Biochemist: The surface this antibody Fv covers is a mostly helical, acid-rich patch of bacterial 7,8-dihydroneopterin aldolase.

The target sequence is: MSFDINISGIEAFGKHGIYQSEKNNEQKFLIDIFITIEKLREDNIDNTINYENLVDDSIALVQNESFDLIETLSQKIGKYIIEKYSNLEAFNLKYVKITIHKPETSLSNRTENISVTYHEQLK

The starting Fv is: VH: QVQLVETGGGLVQPGGSLRLSCEASEINFKYAFLTWVRQAPGKGLEWVSLIYSSGNTALSDSLKGRFTVSRDNSKNTMNLEMNSLRAGDTAVYYCARASIELLFAMDVWGQGTTVTVSS VL: AIQLTQSPSSLSASVGDRVTITCQATHDIRSNLNWYQQKPGKAPKLLIYDASSLHTGVPSRFSGSGFGTTFTFTISSLQPEDIATYFCHQERGNRSIFGPGTKVEIK

The two are predicted to dock like this:
């Protein structure tokens, strides 16, 4: 039995970008997490992913690291989820998609948003 | 430099209680993930608990109901409340930072505080 | 639940020897395995994270490898200061587990 899980608009503040001002000052990022799991038929909280932990981990990665590229940030979050949640007894992780939005970019007066998506299909 | 200092260890009788504290001397405390790890005399390392930056916790299954972990970001402290102590809880208790960018590898450790449960 | 085992439980070797320690997981943990050194009377120290990545300031004689369920930690040329117990460790699903440790001594 497969489930698609969407967690959208996770707000985090971090220092990502190529400019020194971006490395020195926090800016707002939004994180969207999309994952697909295949789980046992049991109706039990222990047979699914803890969504609160996904949110906390993603916020922490944005806040505790500094990358030049949001492509790298999105990949880091996605690979983190794969390493932490792959091959658990309760479910199989099948797909991960991470989108990072940078709404406060210097291009904000010419665009609504800039975003990057990392995705990976698992066996 | 990030430092972690554990306090609150001591001698306690079986059935007693203790509160351990871990104080961090770094301004990033509110974003830190912190863990308790214990080591009985002559034994290996045993994970006790993790506390997320949000205050969410995970605790070793064998210690649920007896131990509680909490954090106070205003004091830069993590605490471990230990109740119904047994001889088997005698150990050095370490505080460590679990680094999320290193997949929760524990990259900073305190020196430990000793708990002795003896009548 | 995931369990970790280590072999050997202890070993003695001469200065300059190559030392190898194996860690086994009961489940596929991909590369999520770390190695710590604990010298007598001291707190543990992170050496290797993510199976093979050397932590900052760790000498290059230390290395790790593995993926899935079997992992190897190697000291390419044992030094007197490497007398310690070495632990493997993993964290998954917000739970953490250590291996039982391997005590390394000089002959």
């Amino acid at each position: 039995m497969s489930f698609d899980i969407n967690i959208s608009g996770i707000e985090a503040f971090g220092k990502h970008g190529i400019y020194q001002s971006e490395k020195n000052n926090e800016q707002k990022f939004l994180i969207d997490i999309f994952i697909t799991i295949e789980k046992l038929r049991e109706d039990n909280i222990d047979n699914t992913i803890n969504y609160e932990n996904l949110v906390d981990d993603s916020i922490a990665l944005v806040q505790n690291e500094s990358f030049d590229l949001i492509e790298t940030l999105s990949q880091k979050i996605g690979k983190y989820i794969i390493e932490k949640y792959s091959n658990l007894e309760a479910f199989n992780l099948k797909y991960v998609k991470i989108t990072i939005h940078k709404p406060e970019t210097s291009l904000s007066n010419r665009t609504e948003n800039i975003s990057v998506t990392y995705h990976e299909q698992l066996k | 430099q990030v430092q972690l200092v554990e306090t609150g260890g001591g001698l306690v009788q079986p059935g007693g209680s203790l509160r351990l504290s871990c104080e961090a001397s770094e301004i990033n405390f509110k974003y830190a993930f912190l863990t308790w790890v214990r080591q009985a005399p002559g034994k290996g390392l045993e994970w006790v608990s993790l506390i997320y930056s949000s205050g969410n916790t995970a605790l070793s299954d064998s210690l649920k109901g007896r131990f509680t972990v909490s954090r106070d970001n205003s004091k830069n402290t993590m605490n471990l409340e230990m109740n119904s102590l047994r001889a088997g809880d005698t150990a050095v208790y370490y505080c460590a930072r679990a680094s999320i960018e290193l997949l929760f590898a524990m990259d900073v450790w305190g020196q430990g505080t000793t708990v002795t449960v003896s009548s | 639940a995931i369990q970790l085992t280590q072999s050997p439980s202890s070993l003695s070797a001469s200065v300059g020897d190559r030392v190898t320690i194996t860690c086994q997981a009961t489940h596929d943990i991909r590369s999520n395995l770390n190695w710590y050194q604990q010298k007598p009377g001291k707190a543990p120290k992170l050496l290797i994270y993510d199976a093979s990545s050397l932590h900052t300031g760790v000498p290059s004689r230390f290395s790790g490898s593995g993926f899935g369920t079997t992992f190897t930690f190697t000291i390419s040329s044992l030094q007197p200061e490497d007398i310690a117990t070495y632990f493997c460790h993993q964290e998954r699903g917000n739970r953490s587990i250590f291996g039982p440790g391997t005590k390394v001594e000089i002959k």

How do they meet?

Structural biologist: The heavy chain lies against target residues from E52 to E65 and reaches Y80, while the light chain gathers around E83. Every structure and binding effect here is computed, not measured. Numbering is sequential along each chain, and residues not marked heavy or light are the target's. Each round is compared with the parent, the best design so far.

Biochemist: What does light N32E do?

Structural biologist: Predicted affinity is far lower. Light N32 only grazes E83, and the variant has no reliable pose. An acid beside that glutamate probably brings repulsion.

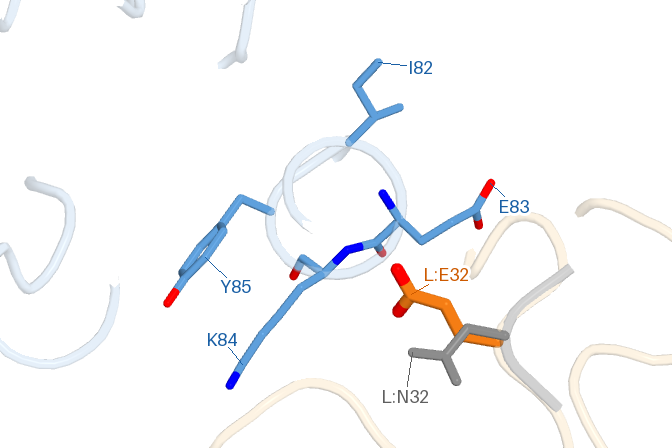
Light N32E laid onto the parent's pose, with the old side chain gray, the new one orange, and target I82, E83, K84 and Y85 blue. These views use one predicted model apiece and draw its polar contacts as dashes; the text goes by what most predictions agree on, which may be fewer bonds.

Biochemist: And heavy N56Y + heavy F104I + light I29L + light R30K?

Structural biologist: Together they are predicted to impair binding severely. In the parent, heavy N56 hydrogen-bonds to E52, light R30 forms a salt bridge with E83, and the other two make only marginal contact. The variant cannot be placed with confidence, and no single replacement can be blamed.

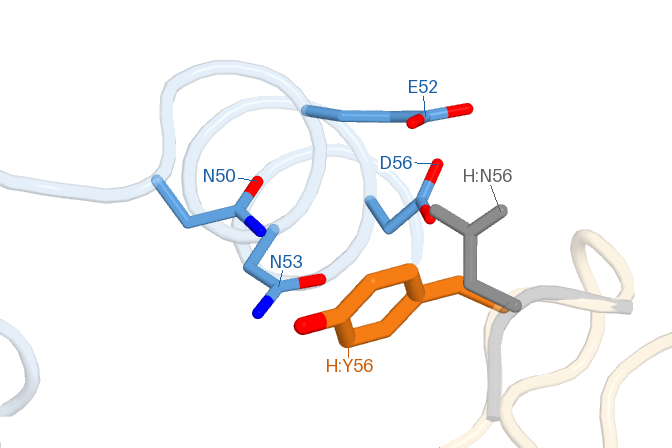
Heavy N56Y laid onto the parent's pose, near target E52, N53 and D56.

Biochemist: What about heavy Y52W?

Structural biologist: Predicted affinity is much lower. The tyrosine rests against N53 and hydrogen-bonds to K84. Tryptophan gives no dependable pose, perhaps because its bulkier ring, lacking the hydroxyl, fits this polar spot poorly.

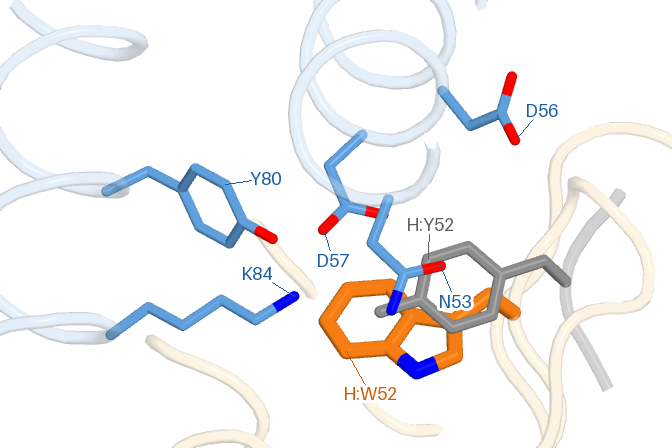
Heavy Y52W with target N53, D56, D57 and K84.

Biochemist: Light I29F?

Structural biologist: That is predicted to impair binding greatly. Light I29 hardly reaches E83 and the variant's placement is uncertain, so contacts don't explain it. The ring might distort its own loop.

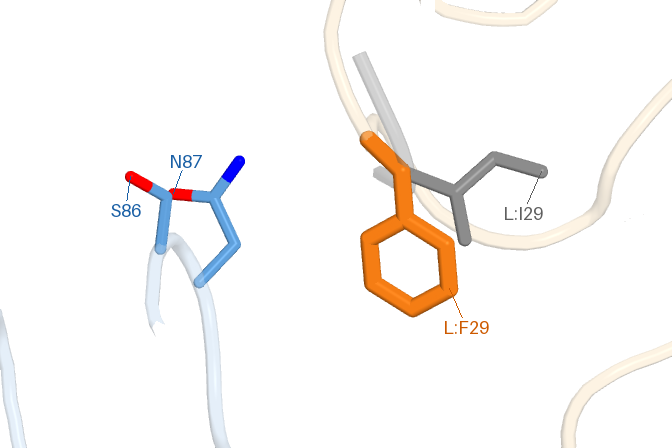
Light I29F with target S86 and N87.

Biochemist: How does heavy Y52V + heavy L103Y + light D28E + light N94E fare?

Structural biologist: Its predicted affinity is far lower. Heavy position 52 loses the hydroxyl that can bond to K84, and the heavy-chain leucine against Y80 and E83 becomes a larger ring. Both light residues start at the fringe of the contact. No trustworthy pose emerges, and the effects can't be separated.

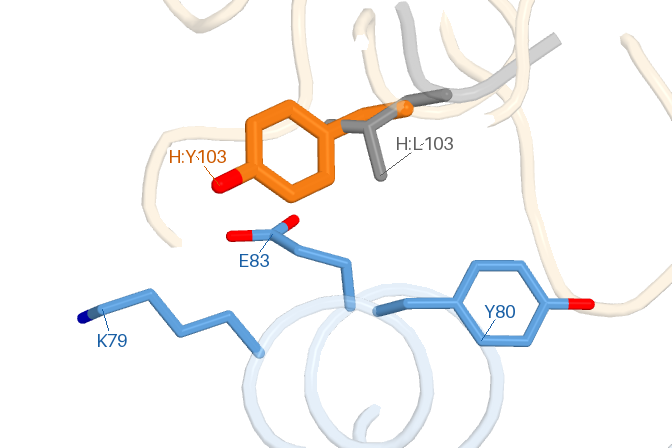
Heavy L103Y with target K79, Y80 and E83.

Biochemist: And heavy Y52D + heavy E101H + light D28I + light G93M?

Structural biologist: This set is predicted to impair binding sharply. The parent's heavy E101 lies against E65, while light D28 and light G93 only brush the target. The variant's contacts are unresolved, though an aspartate at heavy 52 could be repelled by D56 and D57.

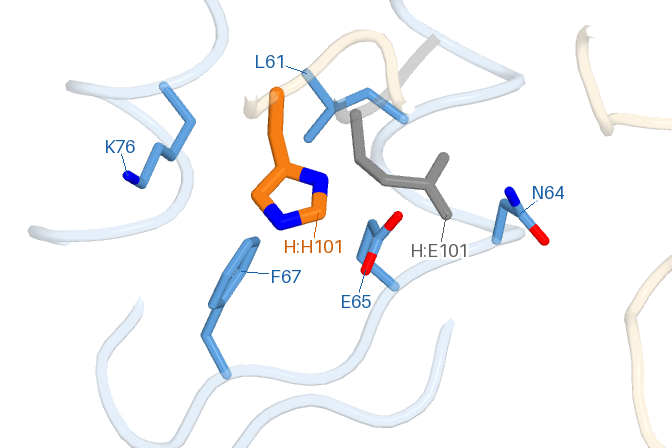
Heavy E101H with target N64, E65 and K76.

Biochemist: What happens with heavy L103N alone?

Structural biologist: Predicted affinity is much lower. Leucine offers a nonpolar surface to Y80 and E83, and asparagine yields no settled pose. I infer that a small polar amide cannot replace that packing.

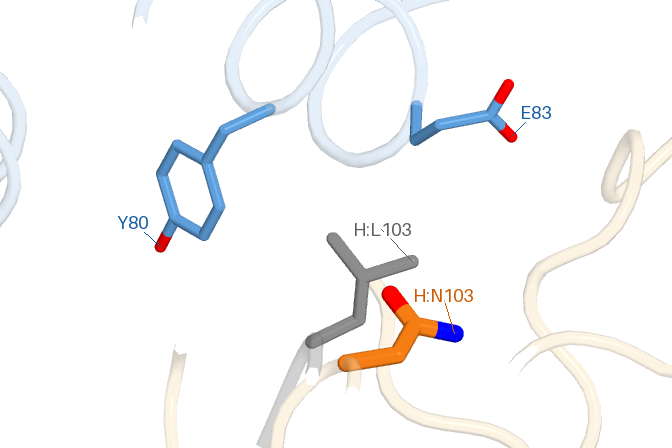
Heavy L103N laid onto the parent's pose, beside target Y80 and E83.

Biochemist: Light D28N?

Structural biologist: Predicted affinity is lower, though the drop is smaller than in earlier rounds. The aspartate just skims N87, and its neutral counterpart leaves the pose uncertain. The contacts offer no clear reason.

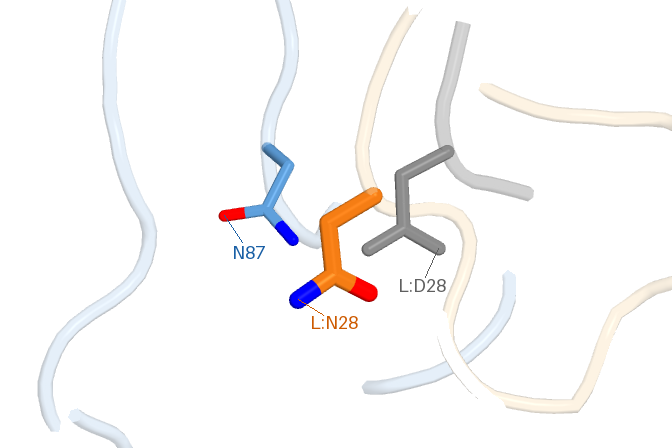
Light D28N with target N87.

Biochemist: What of light R92Y?

Structural biologist: It is predicted to impair binding strongly. The arginine hydrogen-bonds to the backbone of S86 and N87. A rigid ring may fit that loop less easily than a more flexible side chain, but there is no reliable pose to check.

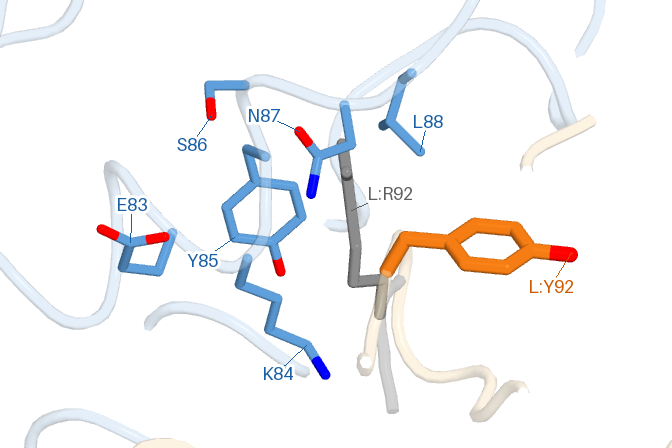
Light R92Y with target E83 through L88.

Biochemist: How about heavy L103F + light R30G + light N94Q + light R95P?

Structural biologist: Predicted affinity is far lower. Glycine removes the side chain that pairs with E83, and the leucine against Y80 is exchanged too. Light N94 and light R95 have little or no contact to lose. With the pose unresolved, the cause stays open.

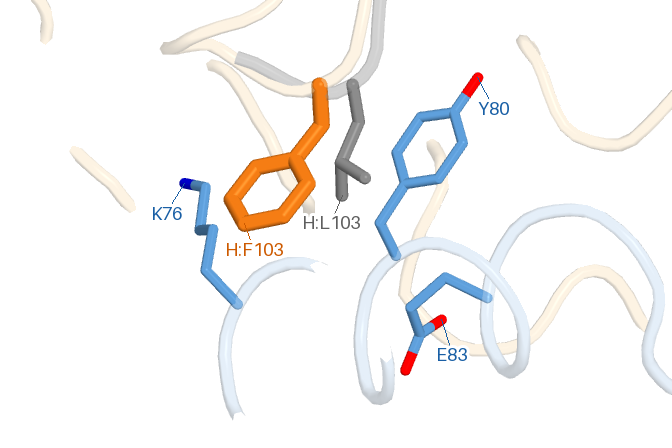
Heavy L103F laid onto the parent's pose, near target K76, Y80 and E83.

Biochemist: And heavy S53F?

Structural biologist: Predicted affinity is higher, and this takes over from the starting design as the parent. Serine makes no lasting contact, whereas phenylalanine settles against D56 and I59. Covering the nonpolar I59 plausibly supplies the gain.

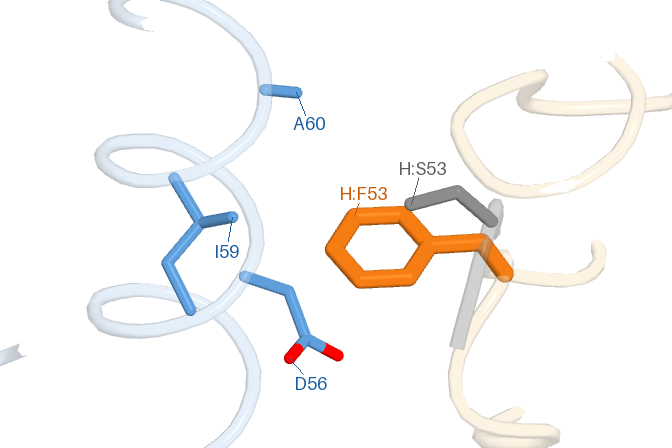
Heavy S53F with target D56, I59 and A60.

Biochemist: What does light R30K do on this parent?

Structural biologist: It is predicted to impair binding severely. Arginine lies along E83 and forms a salt bridge with it, while lysine gives no dependable pose. The charge is unchanged, so arginine's reach and flat guanidinium group probably matter.

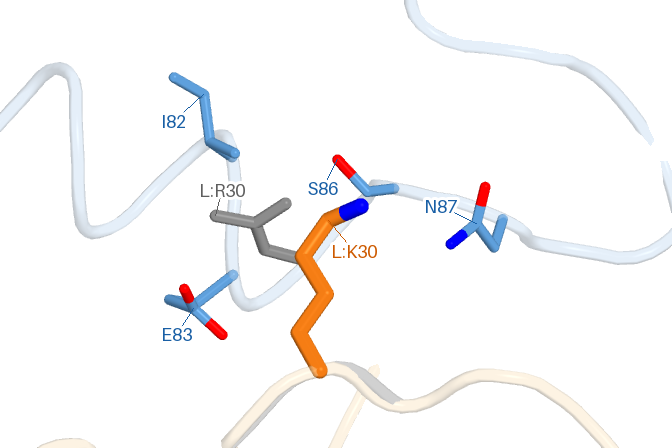
Light R30K laid onto the parent's pose, near target I82, E83, S86 and N87.

Biochemist: What does heavy Y52R do?

Structural biologist: It is predicted to improve binding, and it is kept. Arginine still lies against N53 and D56, but trades the hydrogen bond to K84 for a salt bridge with D57. A positive charge seems to suit this acidic stretch. Heavy N56 also switches its hydrogen bond from E52 to D56.

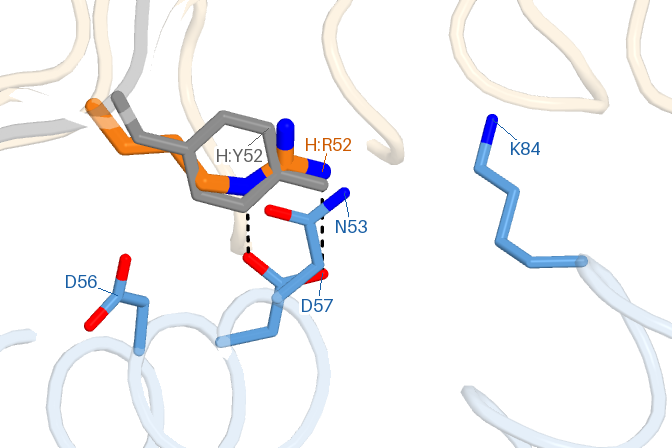
Heavy Y52R with target N53, D56, D57 and K84.

Biochemist: And heavy F53W + light S31D + light N32R + light G93N?

Structural biologist: Predicted affinity is much lower. The tryptophan still covers D56 and I59, but light D31 gives up hydrogen bonds to E83 and puts a negative charge beside it, while light R32 brings a positive charge near K84. Light N93 makes no stable contact, and the pose shifts. Repulsion is a likely contributor, though nothing is isolated.

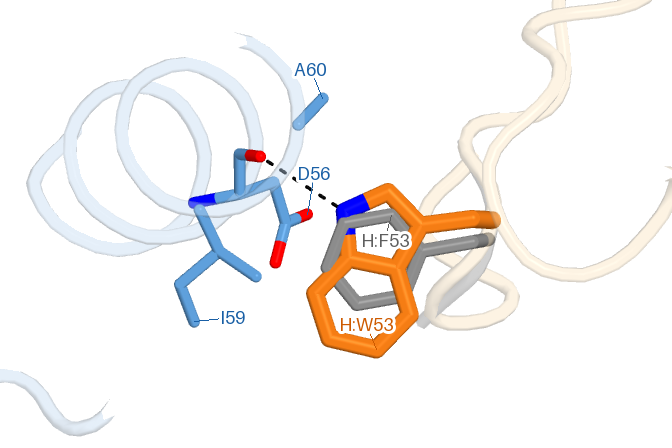
Heavy F53W with target D56, I59 and A60.

Biochemist: What about light R30K, now that heavy R52 is present?

Structural biologist: Again it is predicted to impair binding greatly. Lysine rests on S86, losing the salt bridge to E83, and light S31 loses its backbone hydrogen bond there. Charge alone appears insufficient.

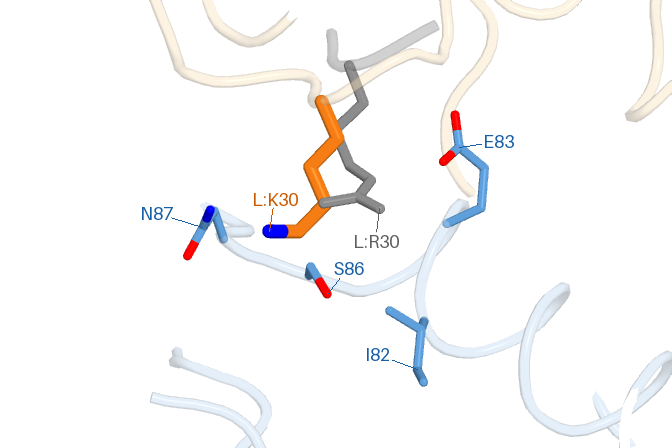
Light R30K with target I82, E83, S86 and N87.

Biochemist: And heavy F33Y + heavy I100V + heavy A105G + light R92L?

Structural biologist: Predicted affinity is higher, and all four are kept. Heavy Y33 retains the ring's packing and adds hydrogen bonds to D57 and the D56 backbone. Heavy V100 still meets D57, A60, L61 and Y80 but leaves N64, which heavy E101 now engages. Light L92 trades backbone hydrogen bonds for packing against K84, and heavy position 105 stays out of contact. The new hydroxyl may help, but the credit belongs to the set.

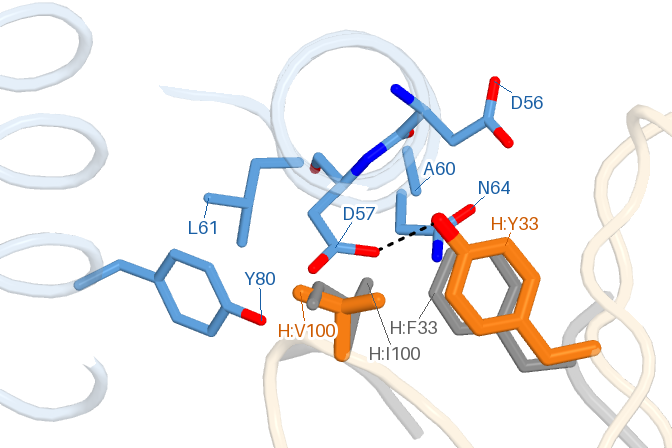
Heavy I100V + heavy F33Y with target D56, D57, A60, L61, N64 and Y80.

Biochemist: Which design is best overall?

Structural biologist: The one carrying heavy F33Y + heavy Y52R + heavy S53F + heavy I100V + heavy A105G + light R92L. Its predicted affinity is far higher than the starting design's, and its interface is modelled with confidence.

Its sequence is: VH: QVQLVETGGGLVQPGGSLRLSCEASEINFKYAYLTWVRQAPGKGLEWVSLIRFSGNTALSDSLKGRFTVSRDNSKNTMNLEMNSLRAGDTAVYYCARASVELLFGMDVWGQGTTVTVSS VL: AIQLTQSPSSLSASVGDRVTITCQATHDIRSNLNWYQQKPGKAPKLLIYDASSLHTGVPSRFSGSGFGTTFTFTISSLQPEDIATYFCHQELGNRSIFGPGTKVEIK

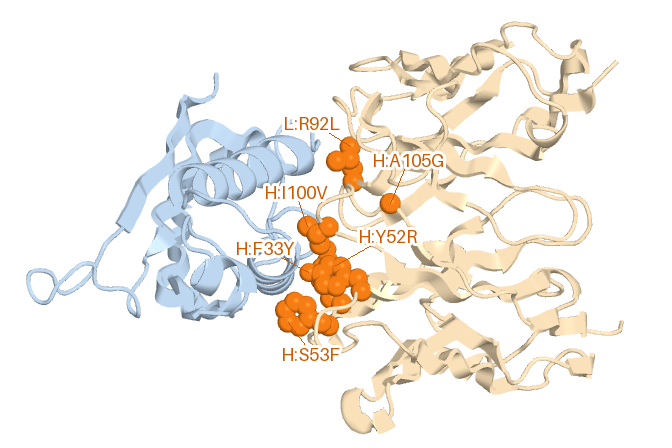
The final complex, with the target pale blue, the binder pale orange and the side chains that differ from the start as orange spheres.

Biochemist: So what does this target want from a binder?

Structural biologist: Around D56 and D57, the predictions favor positive charge and hydrogen-bond donors: arginine at heavy 52 and, less certainly, tyrosine at heavy 33. They favor nonpolar cover nearby, with phenylalanine at heavy 53 against I59, an aliphatic residue at heavy 100, and leucine at heavy 103 against Y80. At E83, they favor arginine at light 30, supported by neutral polar residues at light 31 and 32. They argue against lysine at light 30, aromatic rings at light 29 or 92, tryptophan at heavy 52, and new like charges beside E83 or K84.